# A nanobody against a bacterial acyl carrier protein

The target is a bacterial acyl carrier protein, a small, acidic protein that carries growing chains during fatty acid synthesis.

Target sequence: MADSHIEKRVREIIADQLGIADEDISPQSSFHHDLGADSLDLVELYMALEEEFEIDIPPEVTDELSTVADIIRYIERQPN

The starting design is a nanobody of 126 residues. It has no well-defined position on the target, so none of its side chains can be assigned a partner.

Starting design: QVQLQESGGGLVAAGGSLRLSCAASGNSFRLYVFGWYRQAPGKERELVASIDYFLNADYADSVKGRFTISRDNAKNTVYLAMASLKPEDTAVYYCAAINLRNRYYDVRDEASYDYWGQGTQVTVSS

This is the structural model for those sequences.
């Protein structure tokens, strides 16, 4: 079961980093195609997520992190 | 700000192989696009290869299939693996970097690169 605290915090960070309204973000939203993130936006987003959740997001996994749901799932899989 | 230090240059016979390293010191390694440039005596510097954080690489036509650029984000190091070396590859090789915060850049435009190493000599003998 997804942790609603994680999902809420992830959406807040995405909204802050990309400058979009929280209500325009859905789990199926694609960062590049739906939310308009460019390369710099994505690097800064990953840095913010790593800092907030104290996790590592190496470049090898970033192809798997296309949507908001992908990010949430990735964070949920990381050790506490 | 990033500081770049090349190593691995030297003398090698034609047909041989060599691996250059570029150690990057400073914070925010992932915010940089890295490139290898080279300059032969009396010639302009030219792009050899570039690589971004997402591992997208670009190569000069003259080195495609022979050279491979890579980066190790854990070690803050960029590599250039050179194979099937020719005398024409003889040059000083420079590591260079673009800060992604310069949101508009062209990896093939030398002027986009704000940071440069001191260079390492590669000499390919006949």
């Amino acid at each position: 079961m997804a942790d609603s605290h994680i999902e809420k915090r992830v959406r807040e960070i995405i909204a802050d980093q990309l400058g979009i309204a929280d209500e325009d973000i859905s789990p199926q939203s694609s960062f590049h195609h739906d939310l308009g993130a460019d390369s710099l936006d994505l690097v800064e987003l990953y840095m913010a997520l790593e800092e907030e959740f104290e996790i590592d997001i190496p470049p090898e996994v970033t192809d798997e992190l296309s949507t908001v749901a992908d990010i949430i799932r990735y964070i949920e899989r990381q050790p506490n | 700000q990033v500081q770049l230090q090349e190593s691995g240059g030297g003398l090698v016979a034609a047909g041989g192989s060599l691996r250059l390293s570029c150690a990057a010191s400073g914070n925010s390694f992932r915010l940089y696009v890295f490139g290898w440039y080279r300059q032969a005596p009396g010639k302009e510097r030219e792009l050899v290869a570039s690589i971004d954080y997402f591992l997208n690489a670009d190569y000069a036509d003259s080195v495609k299939g022979r050279f491979t650029i890579s980066r190790d984000n854990a070690k803050n190091t960029v590599y250039l693996a050179m194979a099937s070396l020719k005398p024409e590859d003889t040059a000083v090789y420079y590591c260079a970097a673009i800060n992604l915060r310069n949101r508009y850049y062209d990896v093939r435009d030398e002027a986009s690169y704000d940071y440069w190493g001191q260079g390492t000599q590669v000499t390919v003998s006949s």

Residues are numbered sequentially along each chain, without an antibody numbering scheme, and CDR1, CDR2 and CDR3 are the nanobody's binding loops. Each trial alters the nanobody and is compared with the best design so far. All structures here are predicted by computer, and the effects are calculated from their interfaces rather than measured.

## Trial 1: F54Y

This change adds a hydroxyl to the ring of F54 in CDR2, which has no established contacts. Computed binding goes down. The placement of the nanobody remains uncertain, so no particular interaction can be blamed, and phenylalanine stays.

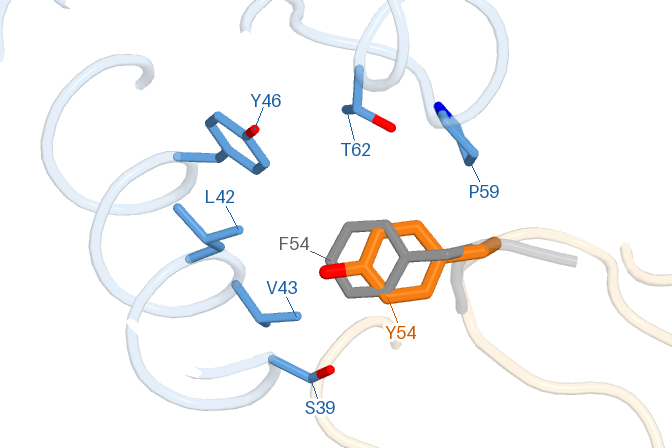
F54Y is shown with target S39, L42, V43 and Y46, with the old side chain in gray, the new one in orange and target residues in blue. The close-ups each come from a single predicted structure, whose polar contacts are dashed; only those that persist from model to model count as bonds in the text.

## Trial 2: Y53M

The neighboring Y53, also without a known partner, trades its aromatic ring for a flexible methionine. The predicted effect is negative. The complex is still too poorly defined to show why, and the change is dropped.

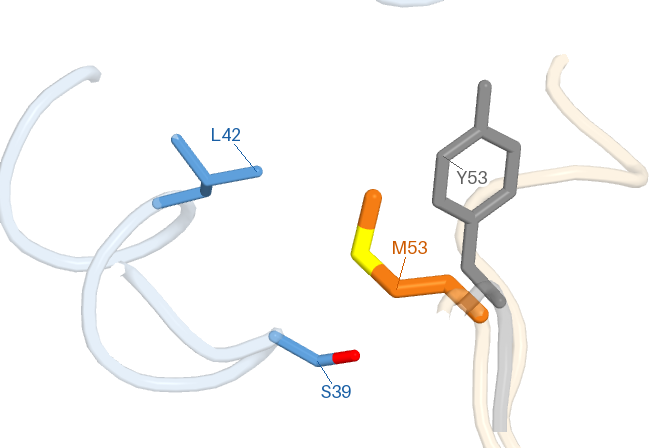
Y53M is shown with target S39 and L42, with the old binder laid onto the new pose.

## Trial 3: L100V

In CDR3, L100, whose contacts are likewise unknown, becomes the shorter, beta-branched valine. Predicted binding is weaker. Valine keeps the hydrophobic character with less reach, but without a reliable pose it is unclear whether that matters. Leucine is retained.

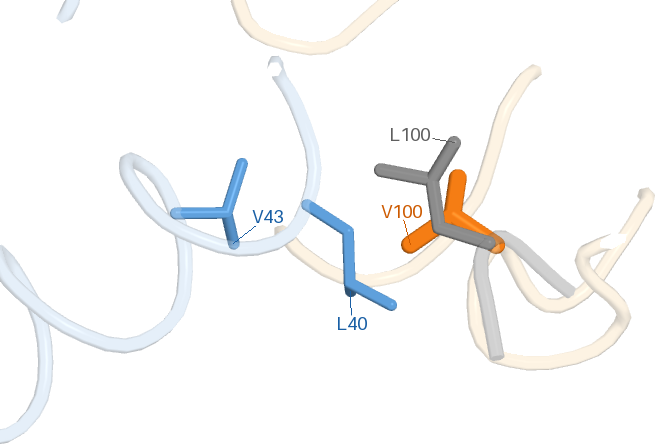
L100V is shown with target L40 and V43.

## Trial 4: R103F

Phenylalanine replaces R103 in CDR3, a positively charged residue with no assigned partner. The change is computed to be unfavorable and is discarded. Losing a positive charge could be costly against an acidic target, although the unsettled complex offers no contact to confirm this.

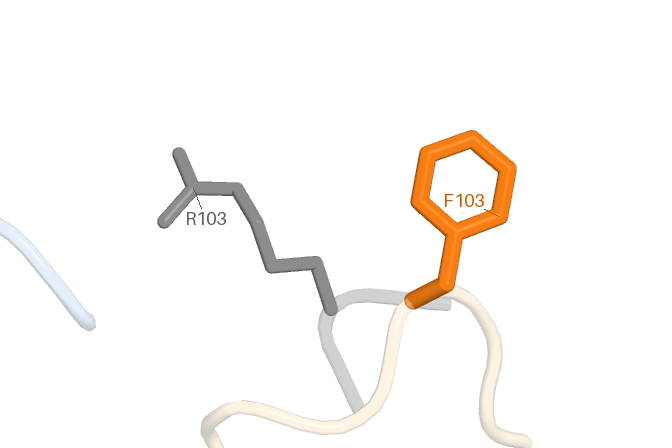
R103F is shown with the old binder laid onto the new pose and no target residue close enough to draw.

## Trial 5: L31D, Y53W and R103Y

L31 in CDR1 becomes an acid, Y53 grows into tryptophan, and R103 exchanges its charge for a phenol ring. None of the original residues has defined contacts. Together, the changes send computed binding down, and all are set aside. The pose is still unresolved, and the loss cannot be divided among them.

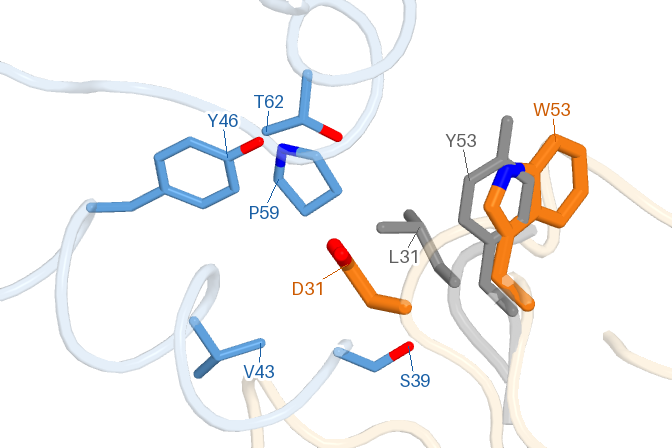
L31D and Y53W are shown with target S39, V43, Y46, P59 and T62, with the old binder laid onto the new pose.

## Trial 6: Y53D

Y53, still without an identifiable partner, is replaced by a short, negatively charged aspartate. Predicted binding is weaker, leaving the starting design in place. No dependable arrangement emerges to explain the result.

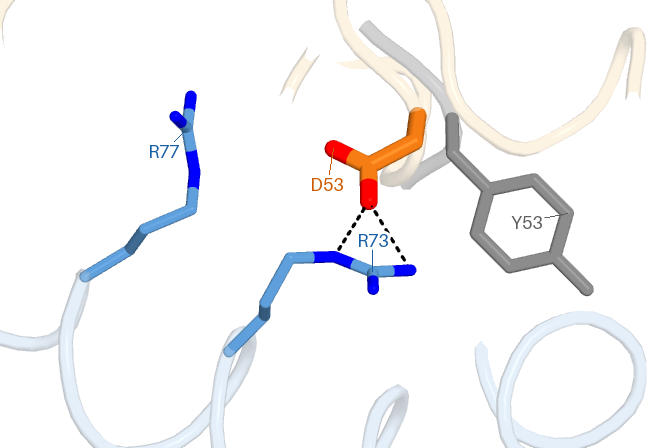
Y53D is shown with target R73 and R77, with the old binder laid onto the new pose.

## Trial 7: S28D, R101E and Y104D

Acidic residues replace S28 in CDR1 and R101 and Y104 in CDR3, none of which has known contacts. The predicted effect is positive, and this becomes the best design so far.

The nanobody now takes up a definable position. Its E101 only grazes target L40, while D28 and D104 have no consistent partner. These contacts do not explain the gain, and added negative charge is no obvious match for an acidic target. The changes may act through loop shape or by disfavoring competing poses, but none can be credited individually.

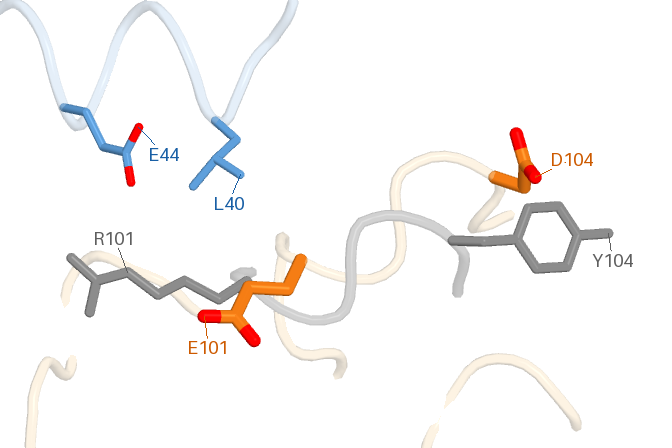
R101E and Y104D are shown with target L40 and E44.

## Trial 8: N99S

N99 in CDR3, which makes no lasting contact with the target, is shortened to serine. Computed binding goes up, and the change is carried forward.

S99 also lacks a regular partner, but the adjacent L100 now rests against target V43. The benefit is probably indirect: a smaller residue may let the loop present its leucine better to the target helix.

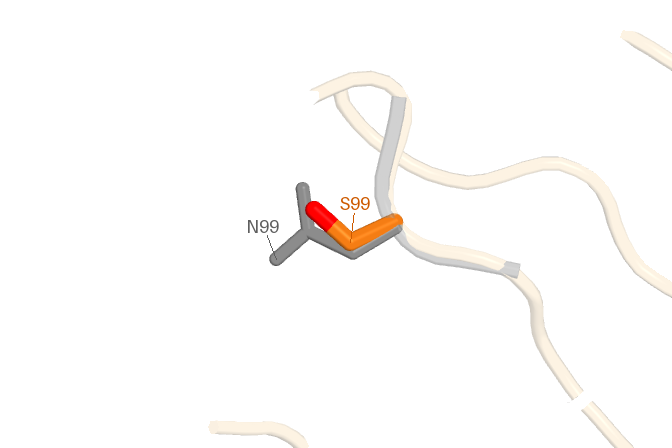
N99S is shown with no target residue close enough to draw.

## Trial 9: L31M

L31 in CDR1 lightly brushes target L40, V43 and M47. Replacing it with the longer, unbranched methionine is computed to be unfavorable.

M31 lies more firmly against L40, but the light contacts with V43 and M47 disappear. Leucine's branched shape may suit this hydrophobic patch better, and methionine's flexibility may carry a cost. Leucine stays.

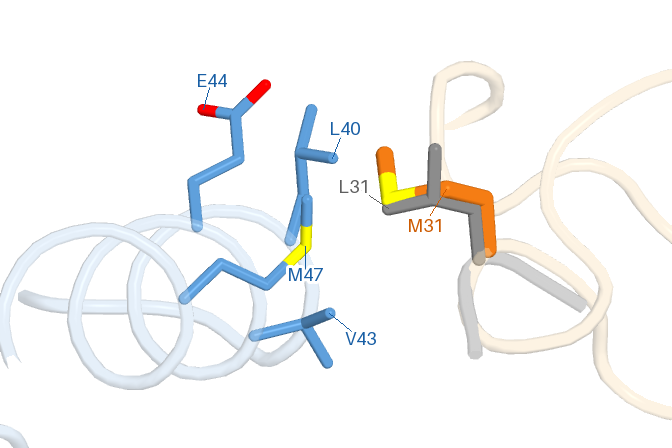
L31M is shown with target L40, V43, E44 and M47.

## Trial 10: F54G

In the best design so far, F54 lies against target S39 and L42. Glycine removes its side chain altogether. Predicted binding is much weaker, and the change is rejected.

The nanobody no longer holds a clear position. The ring probably anchors it by covering nonpolar surface on the helix, and glycine may also loosen CDR2. Since tyrosine also fared worse in the starting design, a ring without a polar tip appears to suit this position.

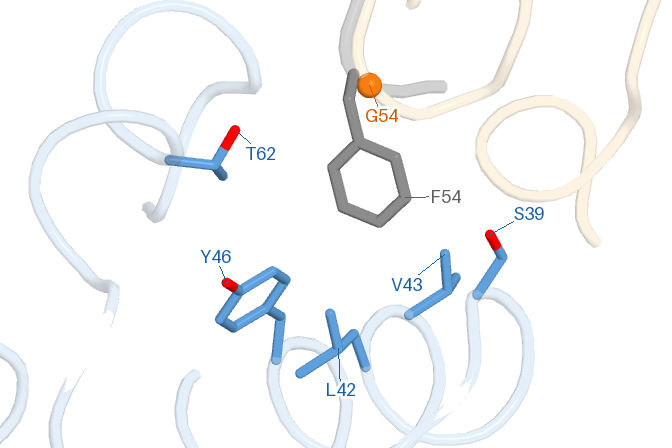
F54G is shown with target S39, L42, V43, Y46 and T62, with the variant laid onto the earlier design's pose.

## Trial 11: L100F

L100 sits against target S39, L40 and V43, and the change puts a larger, rigid phenylalanine there. The predicted effect is strongly negative.

The pose becomes uncertain again, and leucine is kept. A ring may be too bulky or too flat for this spot. Together with the earlier valine result, this suggests that shape matters as well as hydrophobicity.

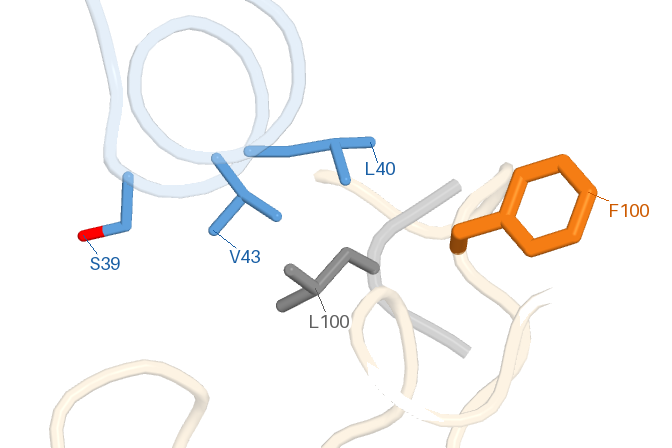
L100F is shown with target S39, L40 and V43.

## Trial 12: L55I

L55 in CDR2 leans on target P59 and E60. Isoleucine has the same size but branches closer to the backbone. Computed binding goes down, so the change is not kept.

I55 holds on to P59 but loses E60. Leucine, with its branch farther out, probably spans this part of the target more effectively.

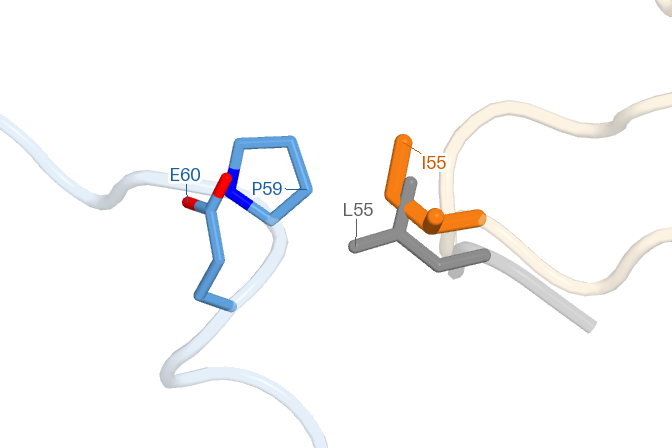
L55I is shown with target P59 and E60.

## Trial 13: Y53R

Y53 now contacts target V43 and P59 and forms a hydrogen bond to the backbone of target I57. Arginine substitutes a long, charged side chain. The change is computed to be highly unfavorable and is discarded.

No reliable pose remains. Although the target is acidic overall, V43 and P59 are nonpolar, and a bulky charged group may be hard to accommodate beside them.

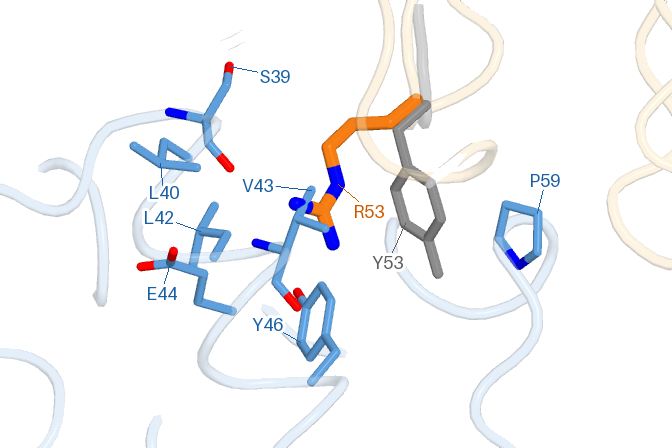
Y53R is shown with target S39, V43, E44, Y46 and P59, with the variant laid onto the earlier design's pose.

## Trial 14: L100G

Glycine strips away the side chain with which L100 meets target S39, L40 and V43. Predicted binding is weaker, and leucine again stays.

G100 makes only a faint contact with L40, and the interface rearranges. The nanobody's L31 settles against target L40 and its Y53 against S39. However, Y53 loses both P59 and the hydrogen bond to I57, while F54 loses L42. L100 therefore seems to help position the other loops as well as supplying its own contacts.

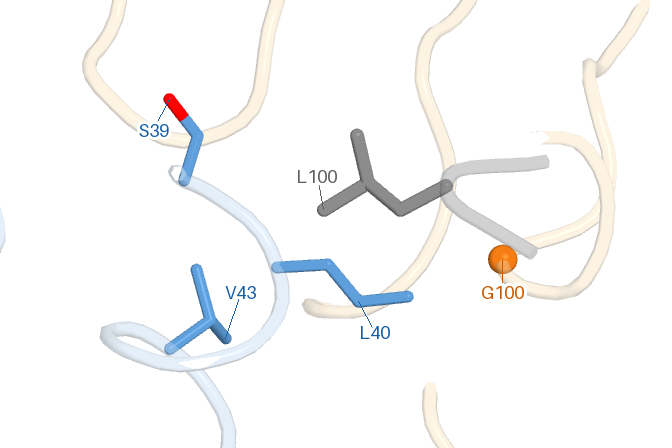
L100G is shown with target S39, L40 and V43.

## Trial 15: R103N

R103 forms salt bridges with target D38 and D41 and also lies along L40. Asparagine is polar too, but shorter and neutral. Computed binding goes down sharply, and arginine is retained.

The variant has no settled placement. Asparagine probably lacks both the charge and the reach to engage the aspartates, and it offers less surface to L40.

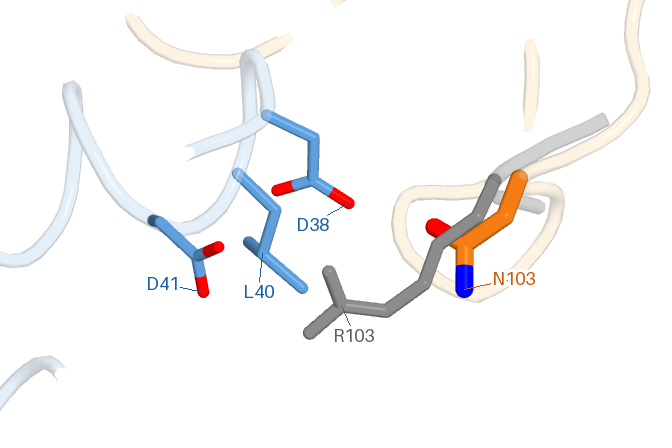
R103N is shown with target D38, L40 and D41, with the variant laid onto the earlier design's pose.

## Trial 16: R103Y

The same arginine, paired with target D38 and D41 and resting on L40, becomes tyrosine, which is large and can donate a hydrogen bond. The predicted effect is negative by a wide margin, and the change is dropped.

The pose is again lost. Phenylalanine, asparagine and tyrosine have each fared worse here, which points to positive charge as the likely requirement. Neither bulk nor neutral hydrogen bonding appears to replace it.

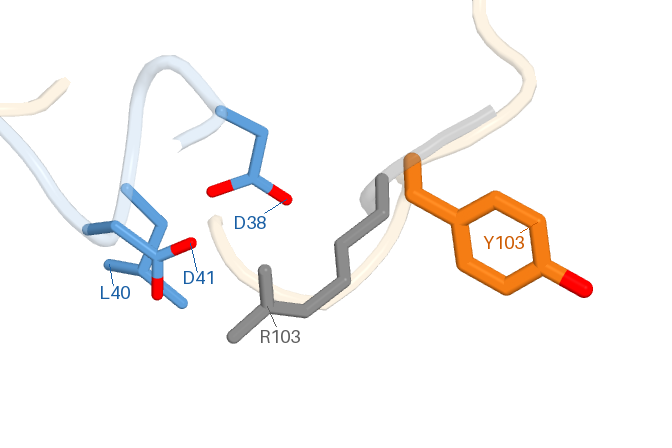
R103Y is shown with target D38, L40 and D41, with the variant laid onto the earlier design's pose.

## Trial 17: Y53A

Alanine cuts Y53 back to a methyl group, removing the ring that meets target V43 and P59 and the hydroxyl available to the backbone of I57. Predicted binding is stronger, and the change is kept.

A53 has only light contact with V43 and P59, and the hydrogen bond is gone. The adjacent F54, however, now lies against V43 and Y46 as well as S39 and L42. A small, neutral residue may give that ring room to seat itself. This would fit the poorer results with the larger methionine and arginine and the charged aspartate, although methionine and aspartate were tried only in the starting design.

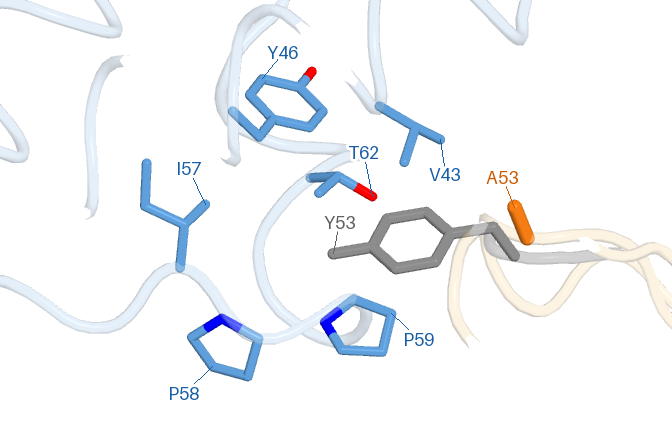
Y53A is shown with target V43, Y46, I57, P58, P59 and T62.

## The resulting design

The best design overall carries S28D, Y53A, N99S, R101E and Y104D. Its predicted binding is far stronger than that of the starting design, and its interface is modelled with moderate confidence.

Final design: QVQLQESGGGLVAAGGSLRLSCAASGNDFRLYVFGWYRQAPGKERELVASIDAFLNADYADSVKGRFTISRDNAKNTVYLAMASLKPEDTAVYYCAAISLENRDYDVRDEASYDYWGQGTQVTVSS

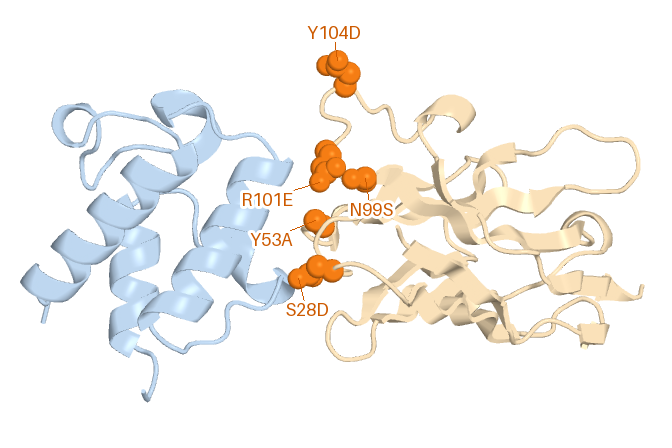
The whole final complex is shown with the target in pale blue, the binder in pale orange and the side chains that differ from the start as orange spheres.

## What this target wants from a binder

The predictions favor hydrophobic coverage of the target helix running from S39 to E50, with positive charges at either end. The nanobody's F54 supplies an aromatic ring against S39, L42, V43 and Y46. Branched leucines surround it: L100 against S39, L40 and V43, L31 against V43, and L55 against P59 and E60.

At one end, the nanobody's R103 pairs with target D38 and D41 while covering L40. At the other, its R30 pairs with target E50 and contacts M47, although R30 was never varied and its contribution is untested.

Beside these contact residues, the predictions favor small side chains, alanine at binder position 53 and serine at 99, probably because they help their neighbors fit. The acids at 28, 101 and 104 are supported only as a group.

The predictions argue against removing the charge at 103, removing or hydroxylating the ring at 54, enlarging or shrinking the leucine at 100, and placing a large or charged residue at 53. Even the conservative replacements tried at 31 and 55 are disfavored, so the shape of a hydrophobic side chain deserves as much attention as its chemistry.